Designing a minibinder against a HigA family antidote protein

Our starting design is a 91-residue minibinder that lays its second and third helices against its target, the HigA family addiction module antidote protein from endosymbiont GvMRE of Glomus versiforme.

Here is the target: MTQAKFPPVHPGKTVWRKFFEPLNLDTEQAANALKIPPYQFQDLVDGKSKIDLEMAYRLGRYFQIEPEMFLNLQQRYDFEVWKDRQESVVKRQVKPRSEIGKRQIQP

And here is the starting binder: LDEKFEALLVVLKKILKFIKAKAKKRKGPKKKKYENFIDQFENAYDYVKRILEERKNGKGDDPDPDDDKEQYTILKTAIELIGEQAAQEDD

Here is the predicted structure of the unmutated complex.
């Protein structure tokens, strides 16, 4: 927990605030646009579900943006959450392979 | 609004030059990630360019000013988010 002053923003909230709110779409209209049930979209906005491959494709299709952009939002969130909980443990357990150290032995 | 789309092309051109140079210095999975970002920016560039060409030629349906504003908002937001994601790969 070296850098986070605030918790990471869930990608569902990013999609809501950055894409649907500026278009004046409410959550039911957004769900209709994505052809999903309203509760499924609301779960995403509330951070109760993730942007999986299907959701990323639906968002990308609707907005005409590469699905990878939306998958990257989820991947970064997952990484930051994991990092806040586990980074120090893994750093203690696993040492880097020392290829640079071997090269320094032969200047 | 056309002025705003032109500004997006200028920004995208600068971003593409910068990230292509970074991709040449990388190998393996990191290089592939930069190449994926390059593809996303090139697709955005081509899309903006097509919008401007269609408006210049007067082809297609009569433009709705609200549709143009929505297109700009979506594209600007996407370009900004992709740029943030690309910057995070420098960590």

Every structure we discuss is predicted, and every statement about binding is inferred from those predictions, with nothing measured.

On the binder's third helix, Ile74, Ala78, Leu81 and Ile82 cover a hydrophobic patch formed by target Phe19, Phe63, Ile65 and Met69, while Gln85 hydrogen-bonds nearby. The second helix runs along a polar target loop carrying Gln64 and Glu66. We compare each mutant with the parent sequence, meaning the best design so far.

We begin with Ala78→Gly + Gln88→Gly, under which predicted affinity goes down sharply. In the parent, binder Ala78 rests on target Ile65 and binder Gln88 on target Arg76; the mutant cannot be placed reliably on the target. Glycine removes both side chains and tends to loosen a helix, and either effect could contribute.

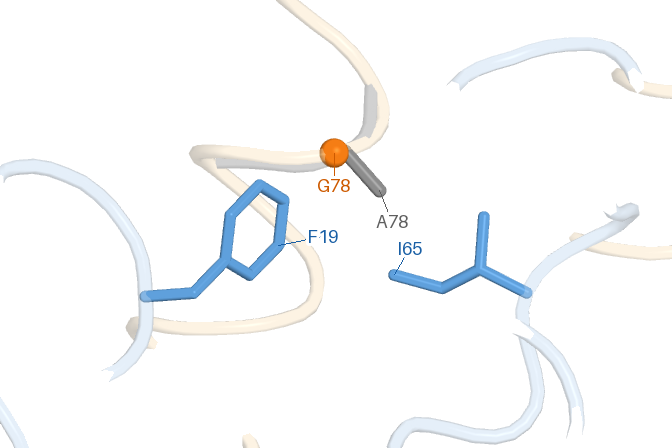
Ala78→Gly is laid onto the parent's pose near target Phe19 and Ile65, with the old side chain gray, the new residue orange and the target's residues blue. Only one of the repeated predictions is pictured each time, with dashes for its possible hydrogen bonds; only those that persist from model to model count as bonds in the text.

What Asn43→Gly + Ile74→Pro + Ala78→Leu does is greatly reduce predicted binding. Binder Asn43 starts out hydrogen-bonded to target Glu66, Ile74 lies against target Phe63 and Ile65, and Ala78 also meets Ile65. No dependable complex emerges afterward. Proline may break the helix, and leucine may crowd a snug site, but we cannot separate the mutations.

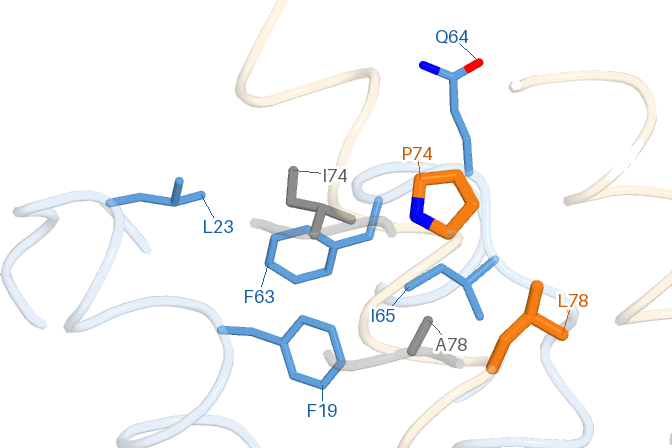
Ile74→Pro + Ala78→Leu is laid onto the parent's pose beside target Phe19, Phe63 and Ile65.

Glu54→Arg + Thr73→Ile yields a binder predicted to grip the target much more firmly. Binder position 54 makes no lasting contact either way. Binder Thr73 only grazes target Pro22, whereas isoleucine settles against target Leu23. Pairing hydrophobic side chains is a reasonable explanation, though an indirect effect of the charge reversal remains possible. Both mutations enter the parent sequence.

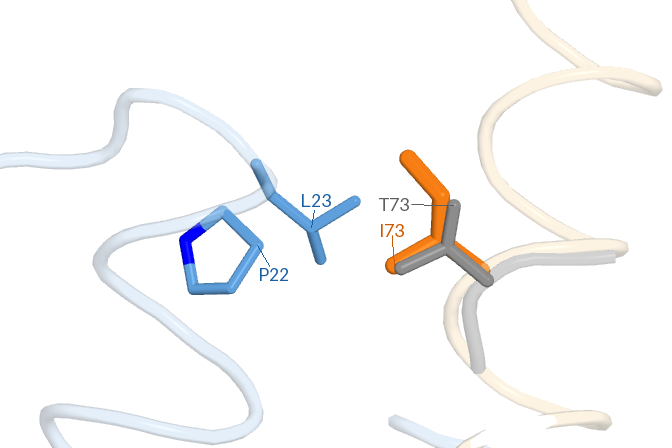
Thr73→Ile is shown with target Pro22 and Leu23.

As for Tyr47→Asn + Asp66→Lys + Leu75→Ile, this mutant is expected to bind more tightly. Binder Tyr47 leans on and hydrogen-bonds to target Gln64; the shorter asparagine bonds to that residue's backbone. Binder Asn43 also switches its hydrogen bond from target Glu66 to the Gln64 backbone. Binder positions 66 and 75 stay off the interface. Small amides seem to suit this loop, although no mutation is isolated. We carry all three forward.

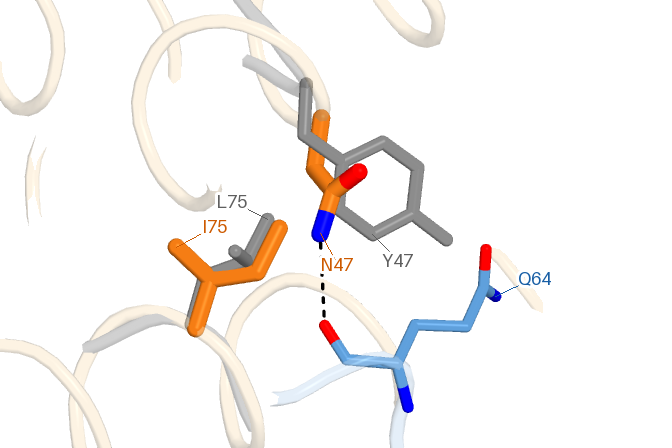
Tyr47→Asn + Leu75→Ile is shown with target Gln64.

For Gln40→Tyr + Gln85→Ser, predicted affinity is severely compromised. In the parent, binder Gln40 lies across target Glu66 and Met69, and binder Gln85 hydrogen-bonds to target Asn72 and the Met69 backbone. The mutant's placement is too uncertain to read contacts from. Serine is probably too short to make glutamine's bonds, and tyrosine may fit poorly.

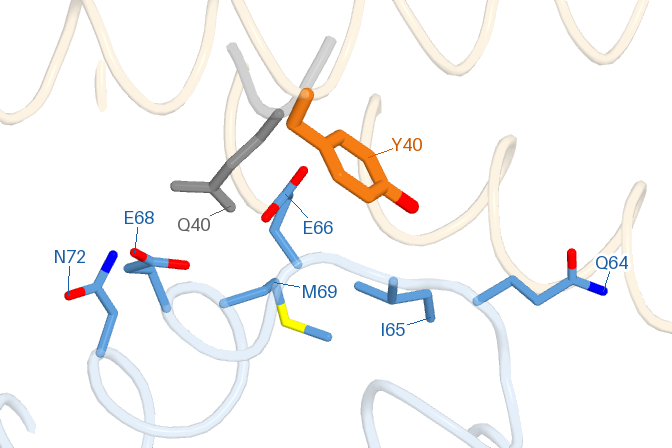
Gln40→Tyr is laid onto the parent's pose near target Glu66, Glu68 and Met69.

With Phe37→Leu + Asn47→Gly in place, the prediction is much worse binding. Binder position 37 gives up a faint touch on target Asn72, and position 47 loses its bond to the target Gln64 backbone. Binder Asn43 lets go of that backbone too, and Gln40 leaves target Glu66. A new bond from binder Thr77 to the backbone of target Lys18 apparently cannot make up for the second helix's losses.

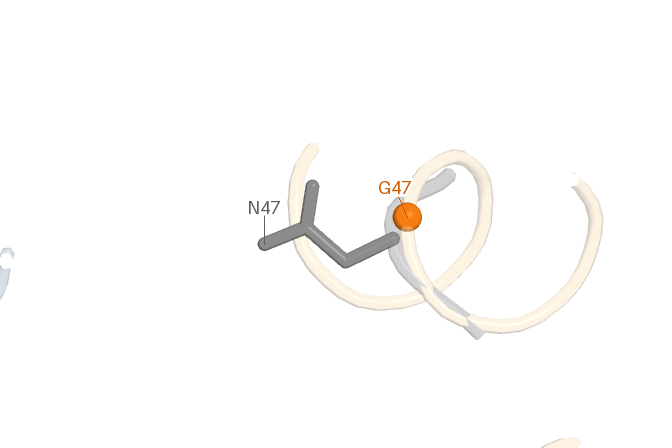
Asn47→Gly is shown with the parent binder laid onto the mutant's pose.

Under Gln71→Met + Gln85→Tyr, computed affinity falls steeply. Binder Gln71 only brushes target Gln64 in the parent, while Gln85 holds target Met69 and Asn72, and the mutant finds no convincing arrangement. Both a smaller and a larger replacement for Gln85 now accompany large losses. That suggests its amide and reach matter, although each came with another mutation.

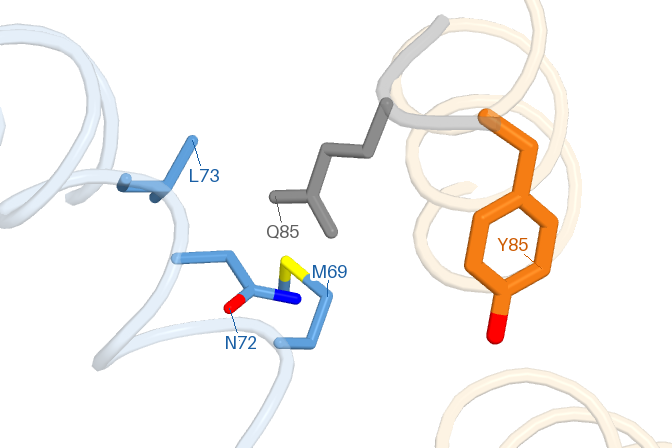
Gln85→Tyr is laid onto the parent's pose beside target Met69, Asn72 and Leu73.

What Asn43→Glu + Gln88→Arg does, basically, is reduce modelled binding. Binder position 43 loses its bond to the target Gln64 backbone and sets a negative charge beside target Glu66. Binder Arg88 still lies against target Arg76, now positive against positive. Repulsion at either site is a likely cost.

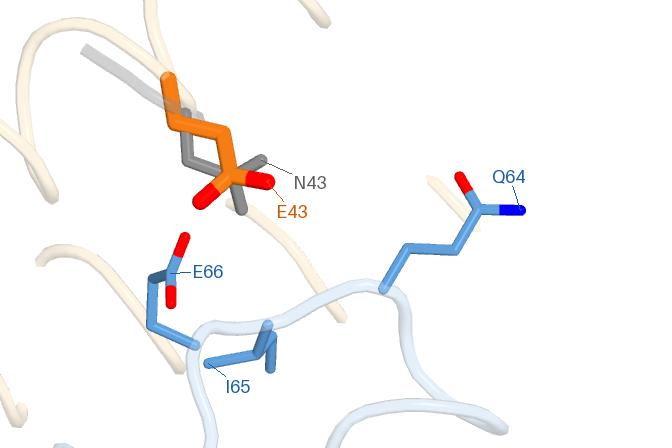
Asn43→Glu is shown with target Gln64, Ile65 and Glu66.

Gln40→Tyr + Asn47→His gives a binder expected to hold the target far less firmly. Neither ring keeps a steady contact, so the packing on target Glu66 and Met69 from position 40 goes, as does the bond to target Gln64 from position 47. Binder Asn43 also loses its backbone bond, and binder Ile74 leaves target Ile65, though Ile73 picks up target Pro22. The bulkier residues may shift how the binder sits.

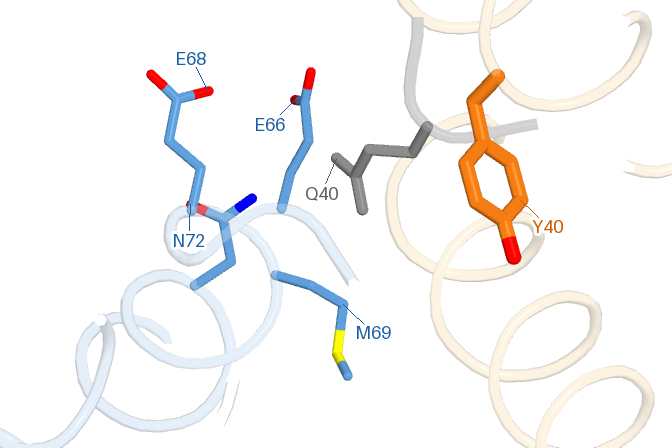
Gln40→Tyr is shown with target Glu66, Glu68, Met69 and Asn72.

Turning to Asn36→Ser + Asp39→Lys, we get a binder predicted to bind more tightly. Neither original residue has a steady partner on the target. Now binder Ser36 grazes target Glu68, and binder Lys39 lies along target Glu66 and forms a salt bridge with it. Replacing a negative charge with a long, positive side chain near these acids plausibly explains the gain. Both mutations join the parent sequence.

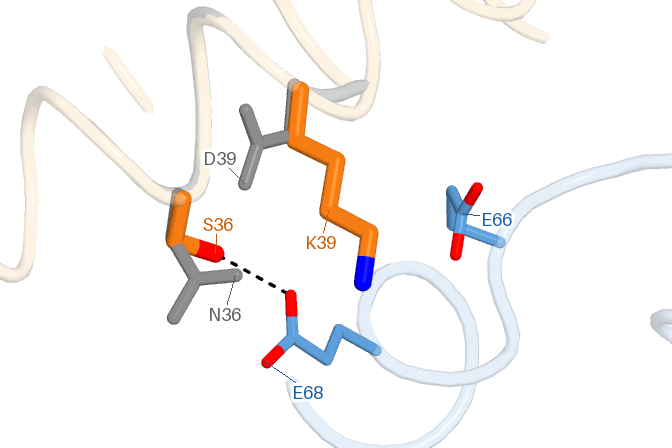
Asn36→Ser + Asp39→Lys is shown with target Glu66 and Glu68.

For Asn43→Tyr + Thr77→Ala, computed affinity is weakened. Binder Tyr43 rests on target Gln64 and Ile65 but lacks asparagine's backbone bond, while Ala77 still meets target Lys18 and Phe19. New contacts appear, including a salt bridge from binder Glu80 to target Lys18. However, binder Lys39 loses its bridge to target Glu66, and Gln40 leaves target Met69. The lost contacts seem to be worth more.

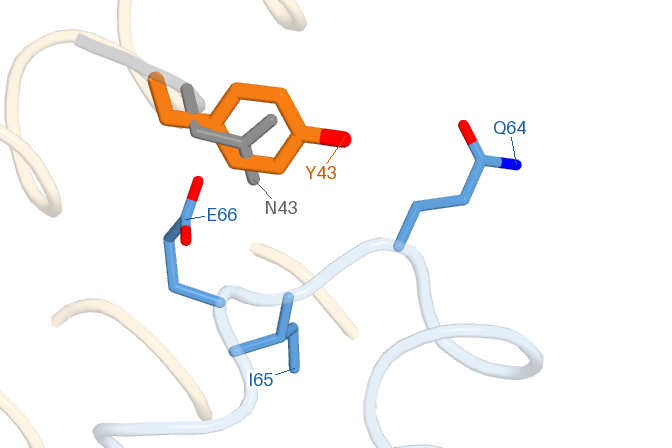
Asn43→Tyr is shown with target Gln64, Ile65 and Glu66.

With Lys33→Arg + Asn47→Phe + Gln88→Asp in place, the design is expected to bind worse. Binder Asp88 turns simple packing on target Arg76 into a salt bridge. But binder position 33 loses its light touch on target Asn72 and Gln75, Phe47 merely skims target Gln64 without a hydrogen bond, and the Lys39 bridge disappears. An attractive new charge pair can evidently be outweighed by changes elsewhere.

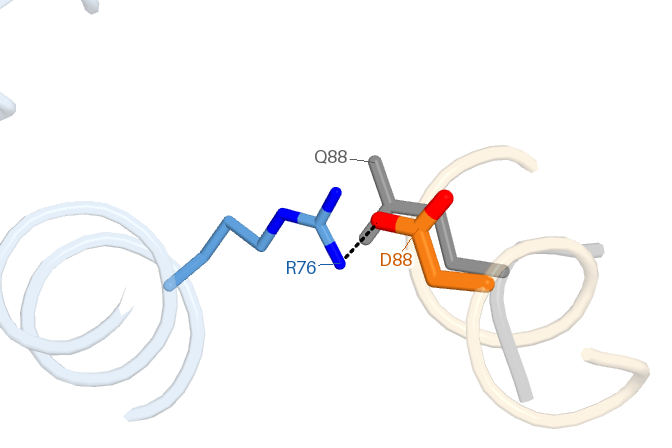
Gln88→Asp is shown with target Arg76.

Under Leu81→Ile + Glu84→Asp, predicted affinity holds about steady. Binder Ile81 covers target Phe19 and Met69 as leucine does, and position 84 stays out of contact, though binder Gln40 slips off Met69. The patch appears to accept either hydrophobic shape. We keep the parent sequence.

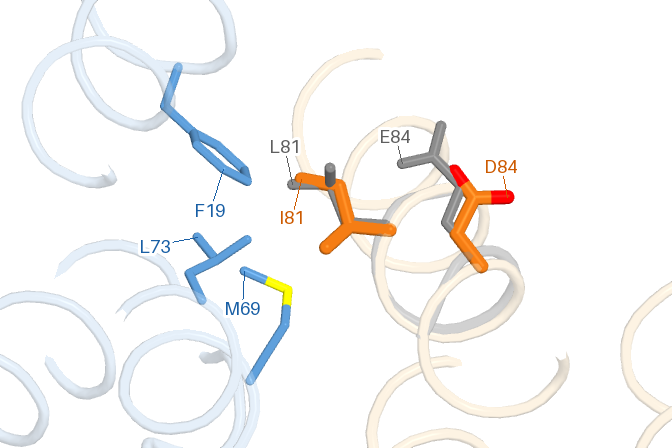
Leu81→Ile + Glu84→Asp is shown with target Phe19, Met69 and Leu73.

The effect of Phe37→Val + Gln88→Ala is to reduce predicted binding. Binder position 37 no longer brushes target Asn72, and Ala88 scarcely reaches target Arg76, where glutamine lies against it. Lost packing may be the cause, or the phenylalanine may help support the binder's own fold.

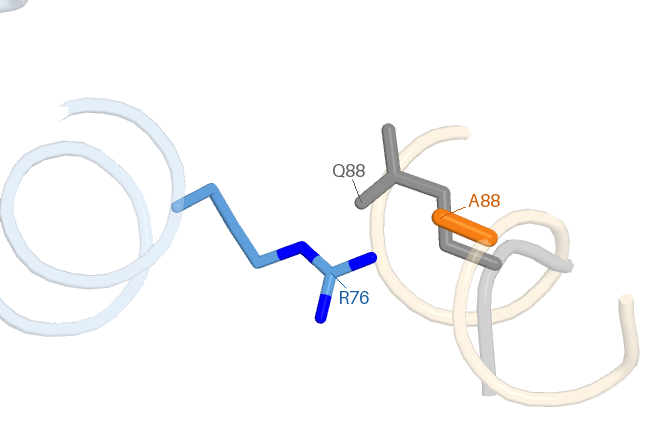
Gln88→Ala is shown with target Arg76.

Ile38→Thr + Gln88→Phe yields a binder modelled to grip about as firmly as the parent. Binder position 38 is off the interface before and after, and Phe88 takes over glutamine's contact with target Arg76. A sizeable neutral side chain seems sufficient there. The parent sequence stays.

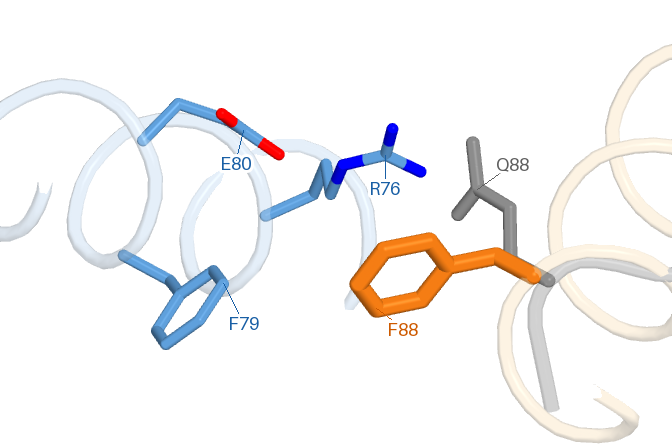
Gln88→Phe is shown with target Arg76, Phe79 and Glu80.

As for Gln71→Tyr + Ala78→Tyr, the mutant is predicted to bind far more loosely. Binder Tyr71 turns a glancing contact with target Gln64 into packing and a backbone bond. Binder Tyr78 keeps target Ile65 and adds Met69 and a bond to the Glu66 backbone. Yet binder Asn43 loses its bond to Gln64, Ile74 leaves Ile65, and Lys39 no longer lies along Glu66. The large rings may win their contacts by displacing their neighbours.

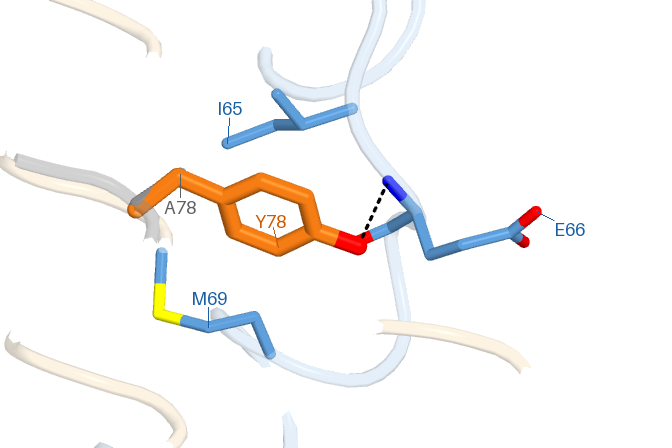
Ala78→Tyr is shown with target Ile65, Glu66 and Met69.

The best design overall therefore carries Asn36→Ser + Asp39→Lys + Tyr47→Asn + Glu54→Arg + Asp66→Lys + Thr73→Ile + Leu75→Ile. Its interface is confidently modelled, and its predicted binding is far better than the starting design's.

Here is its sequence: LDEKFEALLVVLKKILKFIKAKAKKRKGPKKKKYESFIKQFENAYDNVKRILERRKNGKGDDPDPKDDKEQYIIIKTAIELIGEQAAQEDD

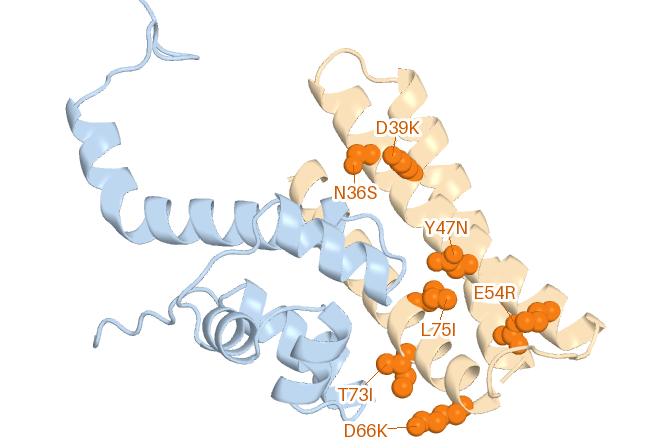
The whole final complex has the target in pale blue and the binder in pale orange, with side chains that differ from the start as orange spheres.

So what does this target want? On the binder's third helix, the predictions favor hydrophobic side chains at 74, 81 and 82, with a small alanine at 78, over target Phe19, Phe63, Ile65 and Met69. Leucine or isoleucine serves at 81. They favor glutamine at 85 to bond with target Asn72 and the Met69 backbone, and glutamine or phenylalanine at 88 against target Arg76. Isoleucine at 73 with arginine at 54 is also favored, although neither is among the final design's main contacts.

On the second helix, the predictions favor asparagines at 43 and 47 for the target Gln64 backbone, glutamine at 40, and lysine at 39 to pair with target Glu66. Since the mutations came in groups, these individual preferences remain inferences. The predictions argue against glycine or proline in the contact helices, like charges beside target Glu66 or Arg76, shrinking binder Phe37, and rings at binder positions 40, 43, 47, 78 or 85. Above all, they favor adding contacts in ways that preserve the hold on the target's loop and hydrophobic patch.